The binder covers a mostly helical patch on a bacterial YlxP-like protein, where exposed hydrophobic side chains lie among charged and polar ones. It is a nanobody (VHH) of 125 residues, numbered sequentially along the chain rather than by an antibody scheme.

Target sequence, possibly one domain of the protein: MPVGLIEITMRLFGVKSLKEKRSLVRPILAKLRHDFNCAVIESDAQDSHDVFVLSAVTINTSSIEMGITLDNIFKTVEHESSLPCDVTRREIFS

Starting nanobody: QVQLVESGGGSVQAGGSLRLSCAASGTIDDFFVMGWFRQAPGKEREGVAALTISRGRAYYADSVKGRFTVSLDNAKNTVYLQMNSLKPEDTALYYCAAIDSSARPSRGHFSPLYWGQGTQVTVSA

The predicted pose of the binder on its target:
Amino acid sequence: MPVGLIEITMRLFGVKSLKEKRSLVRPILAKLRHDFNCAVIESDAQDSHDVFVLSAVTINTSSIEMGITLDNIFKTVEHESSLPCDVTRREIFS
Amino acid sequence: QVQLVESGGGSVQAGGSLRLSCAASGTIDDFFVMGWFRQAPGKEREGVAALTISRGRAYYADSVKGRFTVSLDNAKNTVYLQMNSLKPEDTALYYCAAIDSSARPSRGHFSPLYWGQGTQVTVSA
């Protein structure tokens, strides 16, 4: 049974406070929770207003669907943020 | 209207090789995923291999890992399935399938939006 993890990091250009950061990133986290069978959190840089790091974990019975799901989580974050995003960790455990 | 056309099926002895082709109408960049499914008589259809187009990542069912390779020729809008070390249990009707770039999951599940007609692969002992 595959378990997948993806960590995505982005720079938040023009964001000047943690309050402003939360308004930008909370919809992204909510979108992932709605569209995917995953658990997702801000997993690092919580005290920074100009960096956002999220991590998502998911499970599946299909190795094919697991790989597609991780790629689509990234695609969704990239689309929702309209910001430069990097995959800083990607792992599939079986 | 996307059309997917499979070719390359046929009969082969166990241990042999076949290469399936799936030509797509339109631009391949319009797809998020292209992949292969198969259905043996009396069995449910199962995923065999898939390729995420923009990432170039290939994924395989455990039963075919190390024997099958999925690849893409962008210039021809064609996805291939190279099948090596074929076994009688690989006998099935093989379908090309695609998910377009606008597809959204339903609770993390993707259903292919486009299907080919299928090409038969028969592996004899």

The patch centers on the target helix running through I64, E65, G67, I68, D71, N72 and K75, with F36 and the strand residue R90 nearby. All structures and effects on binding here are a prediction model's presumably reasonable guesses, not measurements. The starting design is the first lead.

## Variant 1: S102P + R104P + S106D

All three substitutions are in CDR3. S102 and S106 have no steady contacts, while R104 sits near the target's like-charged K31. The variant scores below the start, and the model cannot place it confidently. Removing a likely repulsion is not enough in this combination.

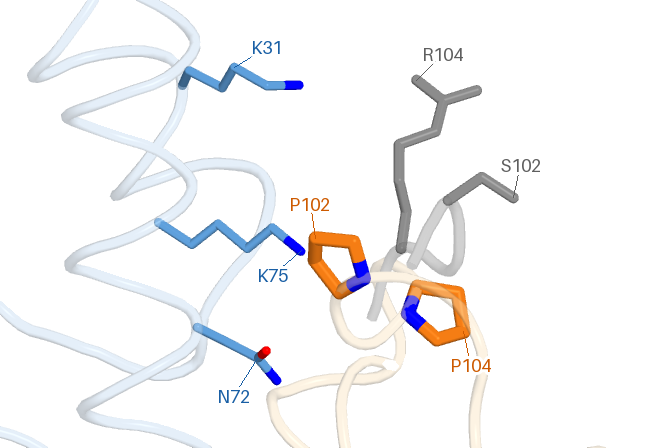
R104P and S102P near target K31, N72 and K75, with old side chains gray, new ones orange and target residues blue. These views use one predicted model apiece and draw its polar contacts as dashes; some don't hold up in repeat predictions, and the text doesn't count them.

## Variant 2: A50F + A103W

A50 in CDR2 grazes the target's I64 and I68, and A103 in CDR3 has no regular partner. Enlarging both gives a predicted loss, with no reliable pose. There may be too little room for one or both aromatic rings.

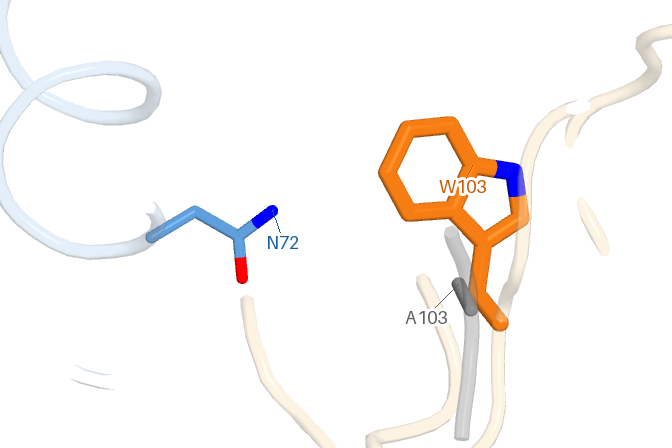
A103W beside target N72, overlaid on the lead's pose.

## Variant 3: S102P + F110N

S102 is free of the target, whereas F110 in CDR3 rests against its I68 and N72. This pair ranks lower than the start. The binding mode is uncertain, though losing the ring's hydrophobic contact is a plausible cost.

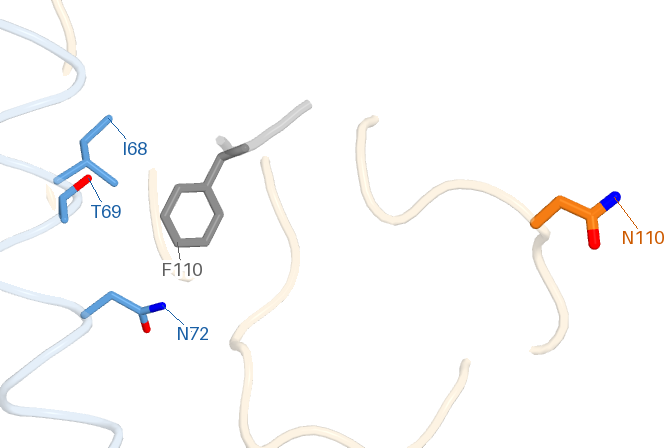
F110N with target I68, T69 and N72, overlaid on the lead's pose.

## Variant 4: R104P + F110N

Here the arginine near the target's K31 goes along with the ring that covers I68 and N72. The variant is predicted to bind worse, and without a trustworthy pose I can't assign the cost to either change.

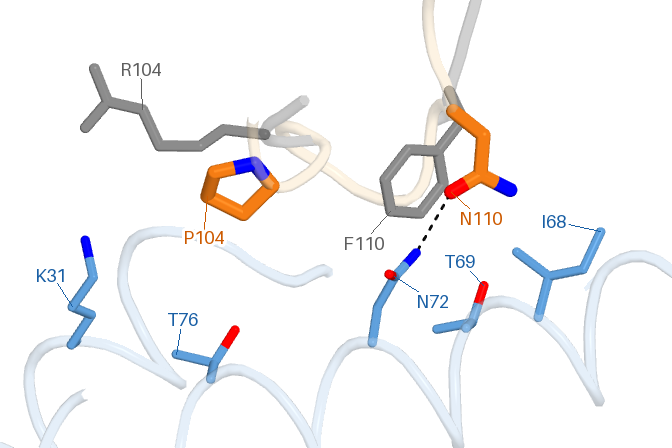
F110N and R104P among target K31, I68, T69, N72 and T76.

## Variant 5: S102P + R104P + F110N

This combines the previous two variants, replacing the unengaged S102, R104 near target K31, and F110 on target I68 and N72. It scores below the start, and its placement is unresolved. A second proline does not rescue either pair.

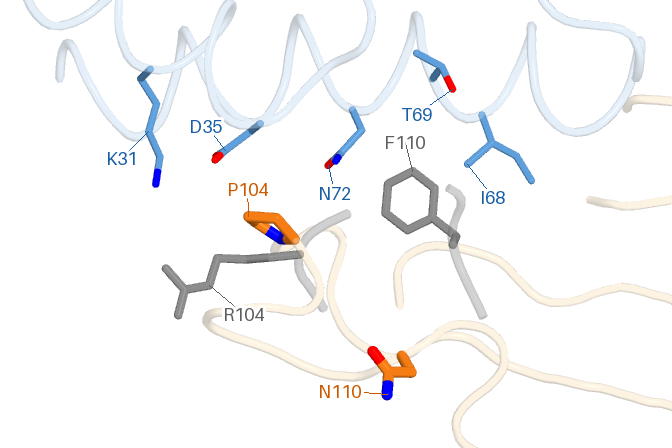
R104P and F110N near target K31, D35, I68 and N72, overlaid on the lead's pose.

## Variant 6: R55S + R104P

R55 in CDR2 lies against the target's D71 and F74, and R104 is close to K31. The result is a predicted gain, so both substitutions carry forward into the current lead.

Neither new residue has a steady contact. The binder's F32 and T52 also come away from target I68, and P105 leaves F36. Relief of repulsion near K31 may help, but R104P also appears in three losses, and neither change is tested alone.

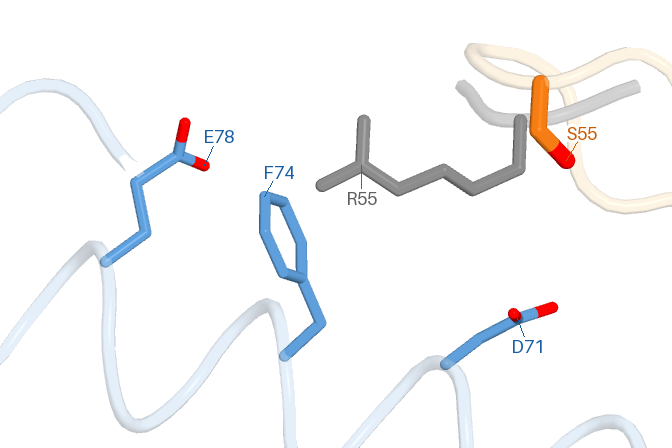
R55S beside target D71, F74 and E78.

## Variant 7: S102P + F110N

The pair returns on the new background, where S102 is still unengaged and F110 contacts the target's I68 while its backbone hydrogen bonds to E65. The variant ranks far lower than the current lead, with no dependable pose. Adding R55S to variant 5 is evidently not enough.

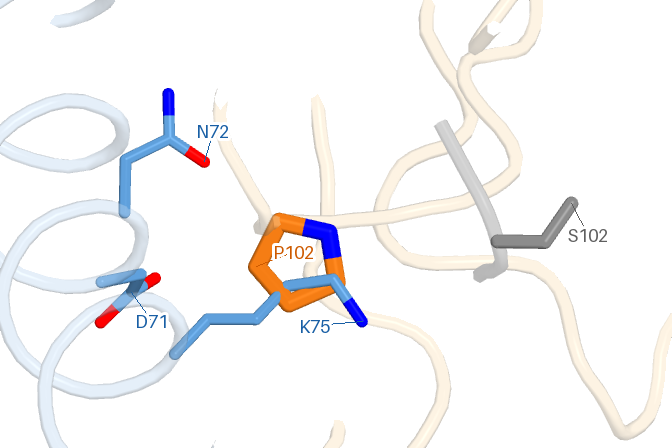
S102P near target D71, N72 and K75, overlaid on the lead's pose.

## Variant 8: D29S + S102P

Neither D29 in CDR1 nor S102 in CDR3 touches the target consistently. Replacing them brings a large predicted loss and an uncertain placement. The contacts don't explain this, although proline could restrict the shapes available to CDR3.

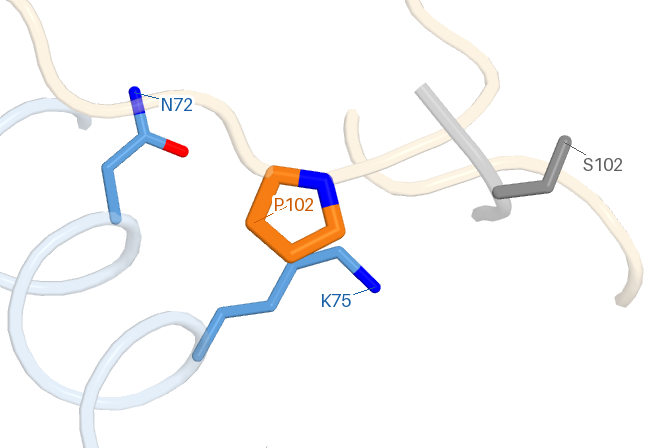
S102P beside target N72 and K75, overlaid on the lead's pose.

## Variant 9: R57S + F110N

R57 in CDR2 leans against the target's R90 despite their shared charge, and F110 engages E65 and I68. This variant is predicted to bind far more weakly, and no convincing complex emerges. Any relief of repulsion seems insufficient to offset the contacts given up.

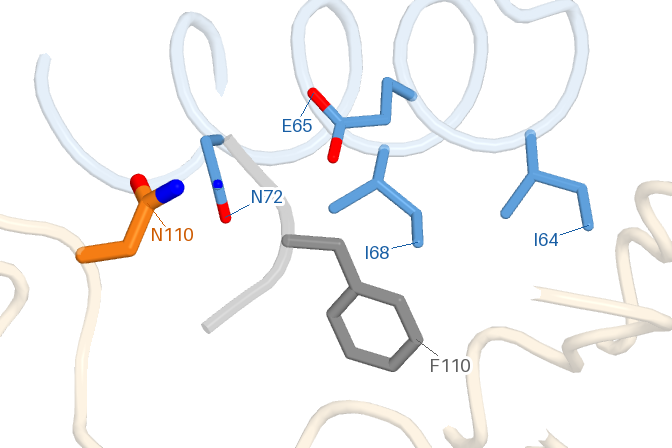
F110N with target I64, E65, I68 and N72, overlaid on the lead's pose.

## Variant 10: V33K + Y59R + F110Y

V33 in CDR1 and F110 both touch the target's I68. Y59 in CDR2 lies along I64, G67 and R90, hydrogen bonding to D71, R90 and the G67 backbone. The variant scores far below the current lead and cannot be placed reliably. Lysine beside hydrophobic I68 and arginine beside R90 both look like poor matches.

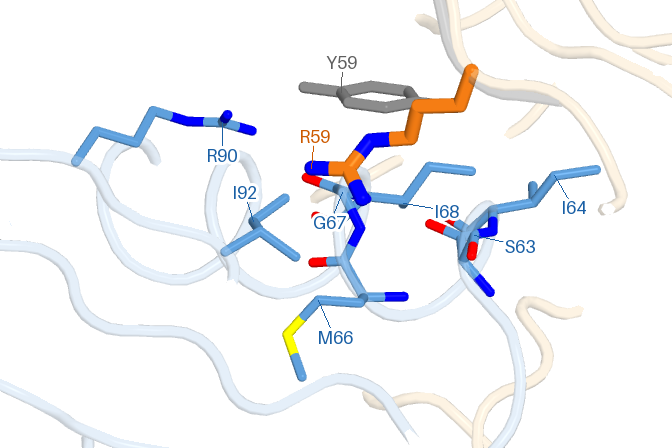
Y59R near target I64, G67, I68 and R90, overlaid on the lead's pose.

## Variant 11: A50R + T52R + F110H

A50 brushes the target's I64 and I68, T52 in CDR2 hydrogen bonds to D71, and F110 meets E65 and I68. The predicted loss is large, with no settled pose. Two long, charged side chains may crowd a space that suits small ones.

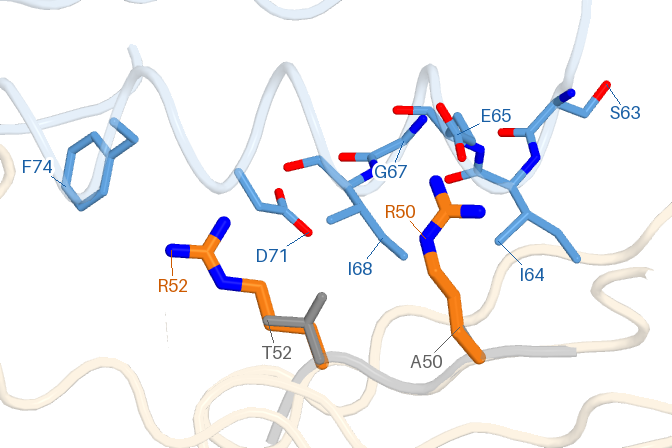
A50R and T52R near target I64, I68 and D71, overlaid on the lead's pose.

## Variant 12: Y59L + S106G + R107P

Y59 links the target's G67, D71 and R90. In CDR3, S106 just reaches N72, while R107 contacts D35 and hydrogen bonds to the H34 backbone. The variant ranks far lower, and its pose is doubtful. Leucine and proline cannot make side-chain hydrogen bonds, which may account for the drop.

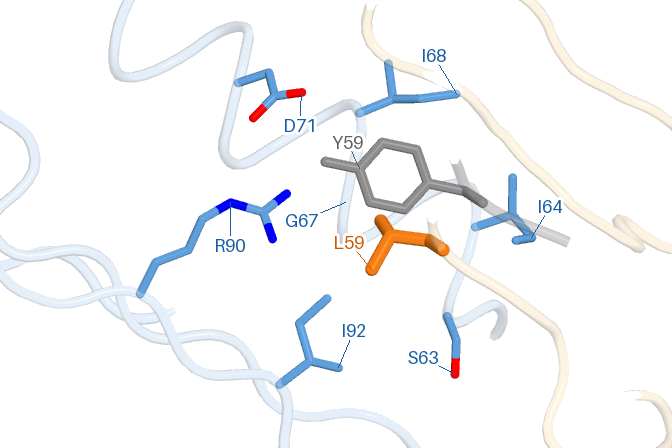
Y59L among target I64, G67, I68, D71 and R90.

## Variant 13: F32W + R57Q

F32 in CDR1 spans the target's D71, N72 and K75, and R57 adjoins R90. This pair is predicted to bind far worse, with no clear binding mode. Tryptophan may be too bulky here, but its effect is not separated from the glutamine's.

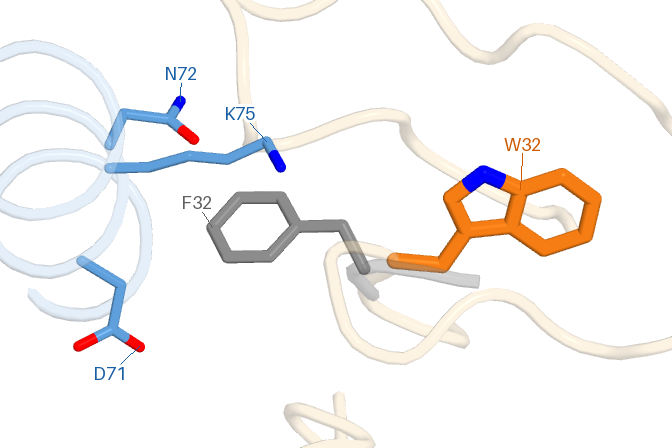
F32W against target D71, N72 and K75, overlaid on the lead's pose.

## Variant 14: Y59N + S106G + F110W

These replace the tyrosine bonded to the target's G67, D71 and R90, the serine skimming N72, and the phenylalanine on I68. The variant scores below the current lead.

N59 keeps contact with I64 and G67 and the bonds to D71 and R90, but loses the G67 backbone bond and the packing against R90. W110 rests on E65 and I68 without the backbone bond to E65, and G106 makes only glancing contacts. Elsewhere the binder's A50 settles against I68 and G108 bonds to N60. Asparagine seems to reproduce only part of tyrosine's role.

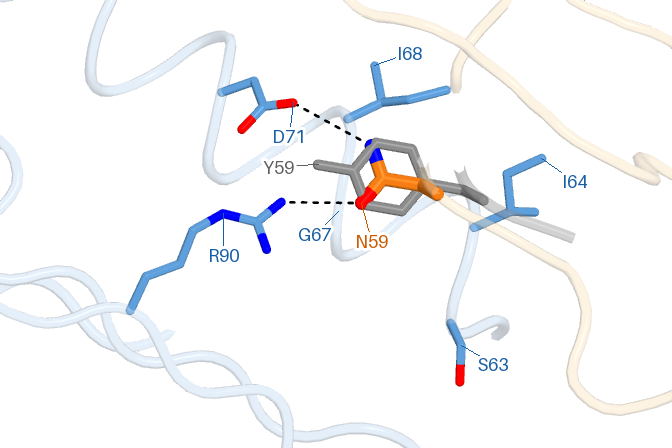
Y59N among target I64, G67, I68, D71 and R90.

## Variant 15: S102P + F110N + L113D

S102 and L113, both in CDR3, have no steady target contacts, and F110 engages E65 and I68. This variant is predicted to bind far more tightly, and it becomes the current lead with all three substitutions.

N110 keeps the I68 contact and the backbone bond to E65, and adds hydrogen bonds to E65, T69 and N72. Its amide appears well suited to this polar rim. P102 now lies against K75, the binder's F32 and A50 meet I68, and S54 bonds to K75.

Only L113D separates this from variant 7, so it makes the difference in this background. D113 has no steady target contact, so I suspect an indirect effect on the shape of CDR3.

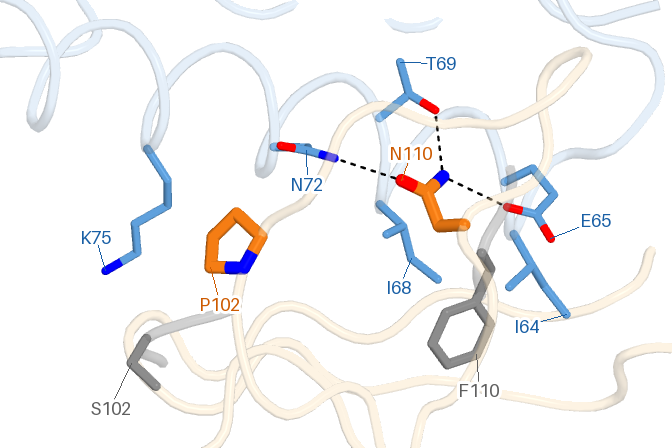
F110N and S102P with target E65, I68, T69, N72 and K75.

## Variant 16: A50S + Y59R

A50 now sits against the target's I68, and Y59 retains its bonds to G67, D71 and R90. A large predicted loss follows. The nanobody adopts a different pose, with S50 against F13 and R59 bonded to the S81 backbone. As in variant 10, arginine at 59 may fit poorly beside R90, though A50S could contribute.

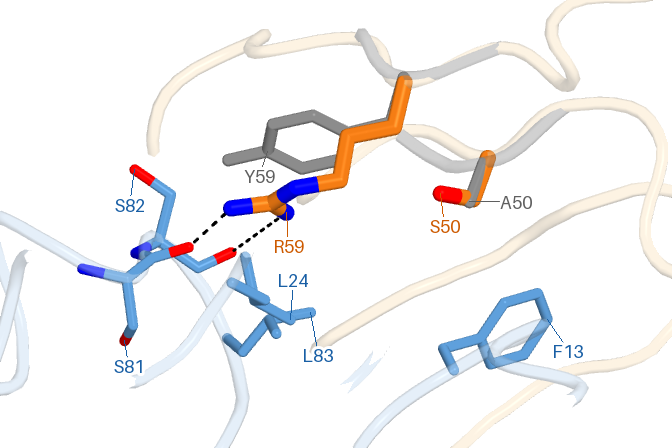
Y59R and A50S near target F13, L24 and S81, with the lead overlaid on the variant's pose.

## Variant 17: D29S + R57S + S106D

D29 and S106 are unengaged, while R57 forms a salt bridge with the target's D71 and lies against R90. The variant ranks about level with the current lead and is not carried forward.

S29 and D106 make no steady contacts, S57 only grazes D71, and Y59 loses its bond to G67. Giving up both an attraction and a repulsion at 57 may roughly cancel out.

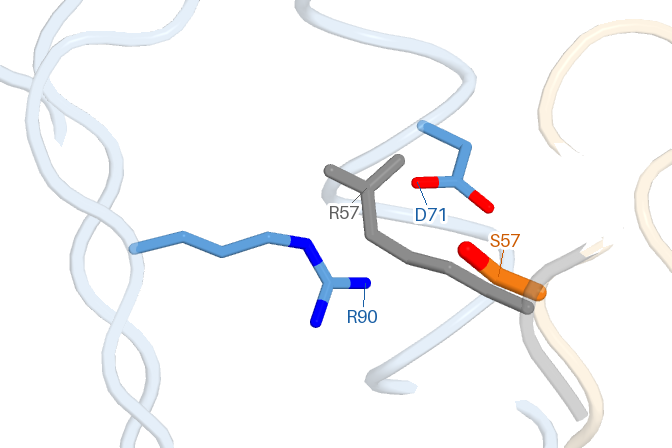
R57S beside target D71 and R90.

## Variant 18: G108H + N110R

G108 in CDR3 bonds through its backbone to the target's N60, and N110 bonds to E65, T69 and N72. The variant scores far below the current lead, and the model finds no reliable placement. Histidine may disfavor a turn that glycine allows, and arginine is probably too long to reproduce asparagine's bonds.

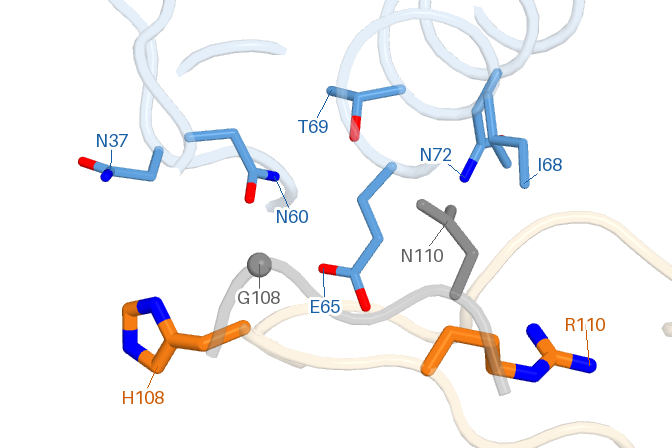
N110R and G108H near target N60, E65, T69 and N72.

## What this target wants

The best design overall is variant 15, carrying R55S + S102P + R104P + F110N + L113D. It ranks far higher than the start, with a confidently predicted interface.

Its sequence: QVQLVESGGGSVQAGGSLRLSCAASGTIDDFFVMGWFRQAPGKEREGVAALTISSGRAYYADSVKGRFTVSLDNAKNTVYLQMNSLKPEDTALYYCAAIDSPAPPSRGHNSPDYWGQGTQVTVSA

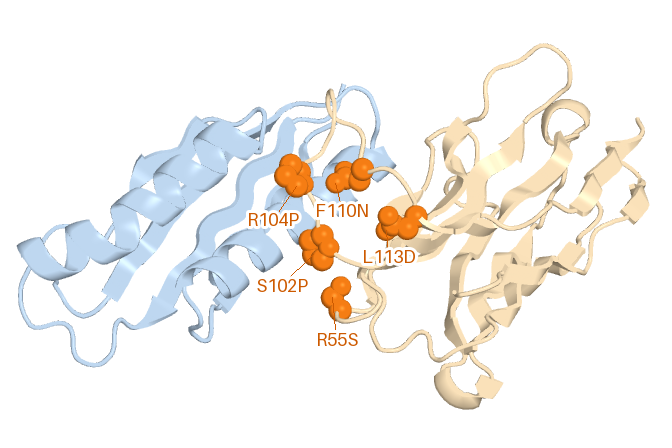
The final complex, with the target pale blue, the binder pale orange and side chains that differ from the start as orange spheres.

The predictions favor compact hydrophobic coverage of the target's I68, supplied by the binder's F32, V33 and A50, surrounded by hydrogen bonds. In CDR2, T52 offers a small hydroxyl side chain to D71, and S54 does the same for K75. Y59 combines a ring along I64 and G67 with bonds to G67, D71 and R90, and every variant replacing it ranks lower. R57 appears more negotiable.

In CDR3, the favored arrangement has prolines at 102, 104 and 105 against the target's K75, D35 and F36, with backbone bonds from A103 to N72 and G108 to N60. Position 110 suits a short amide that reaches E65, T69 and N72, but N110 and P102 are favored only in the variant that also has D113.

The predictions argue against bulky residues at 50 and 52, positive charge at 33 or 59, and larger side chains at 108 and 110. Since these changes all come in combinations, treat each as a likely liability rather than an isolated effect.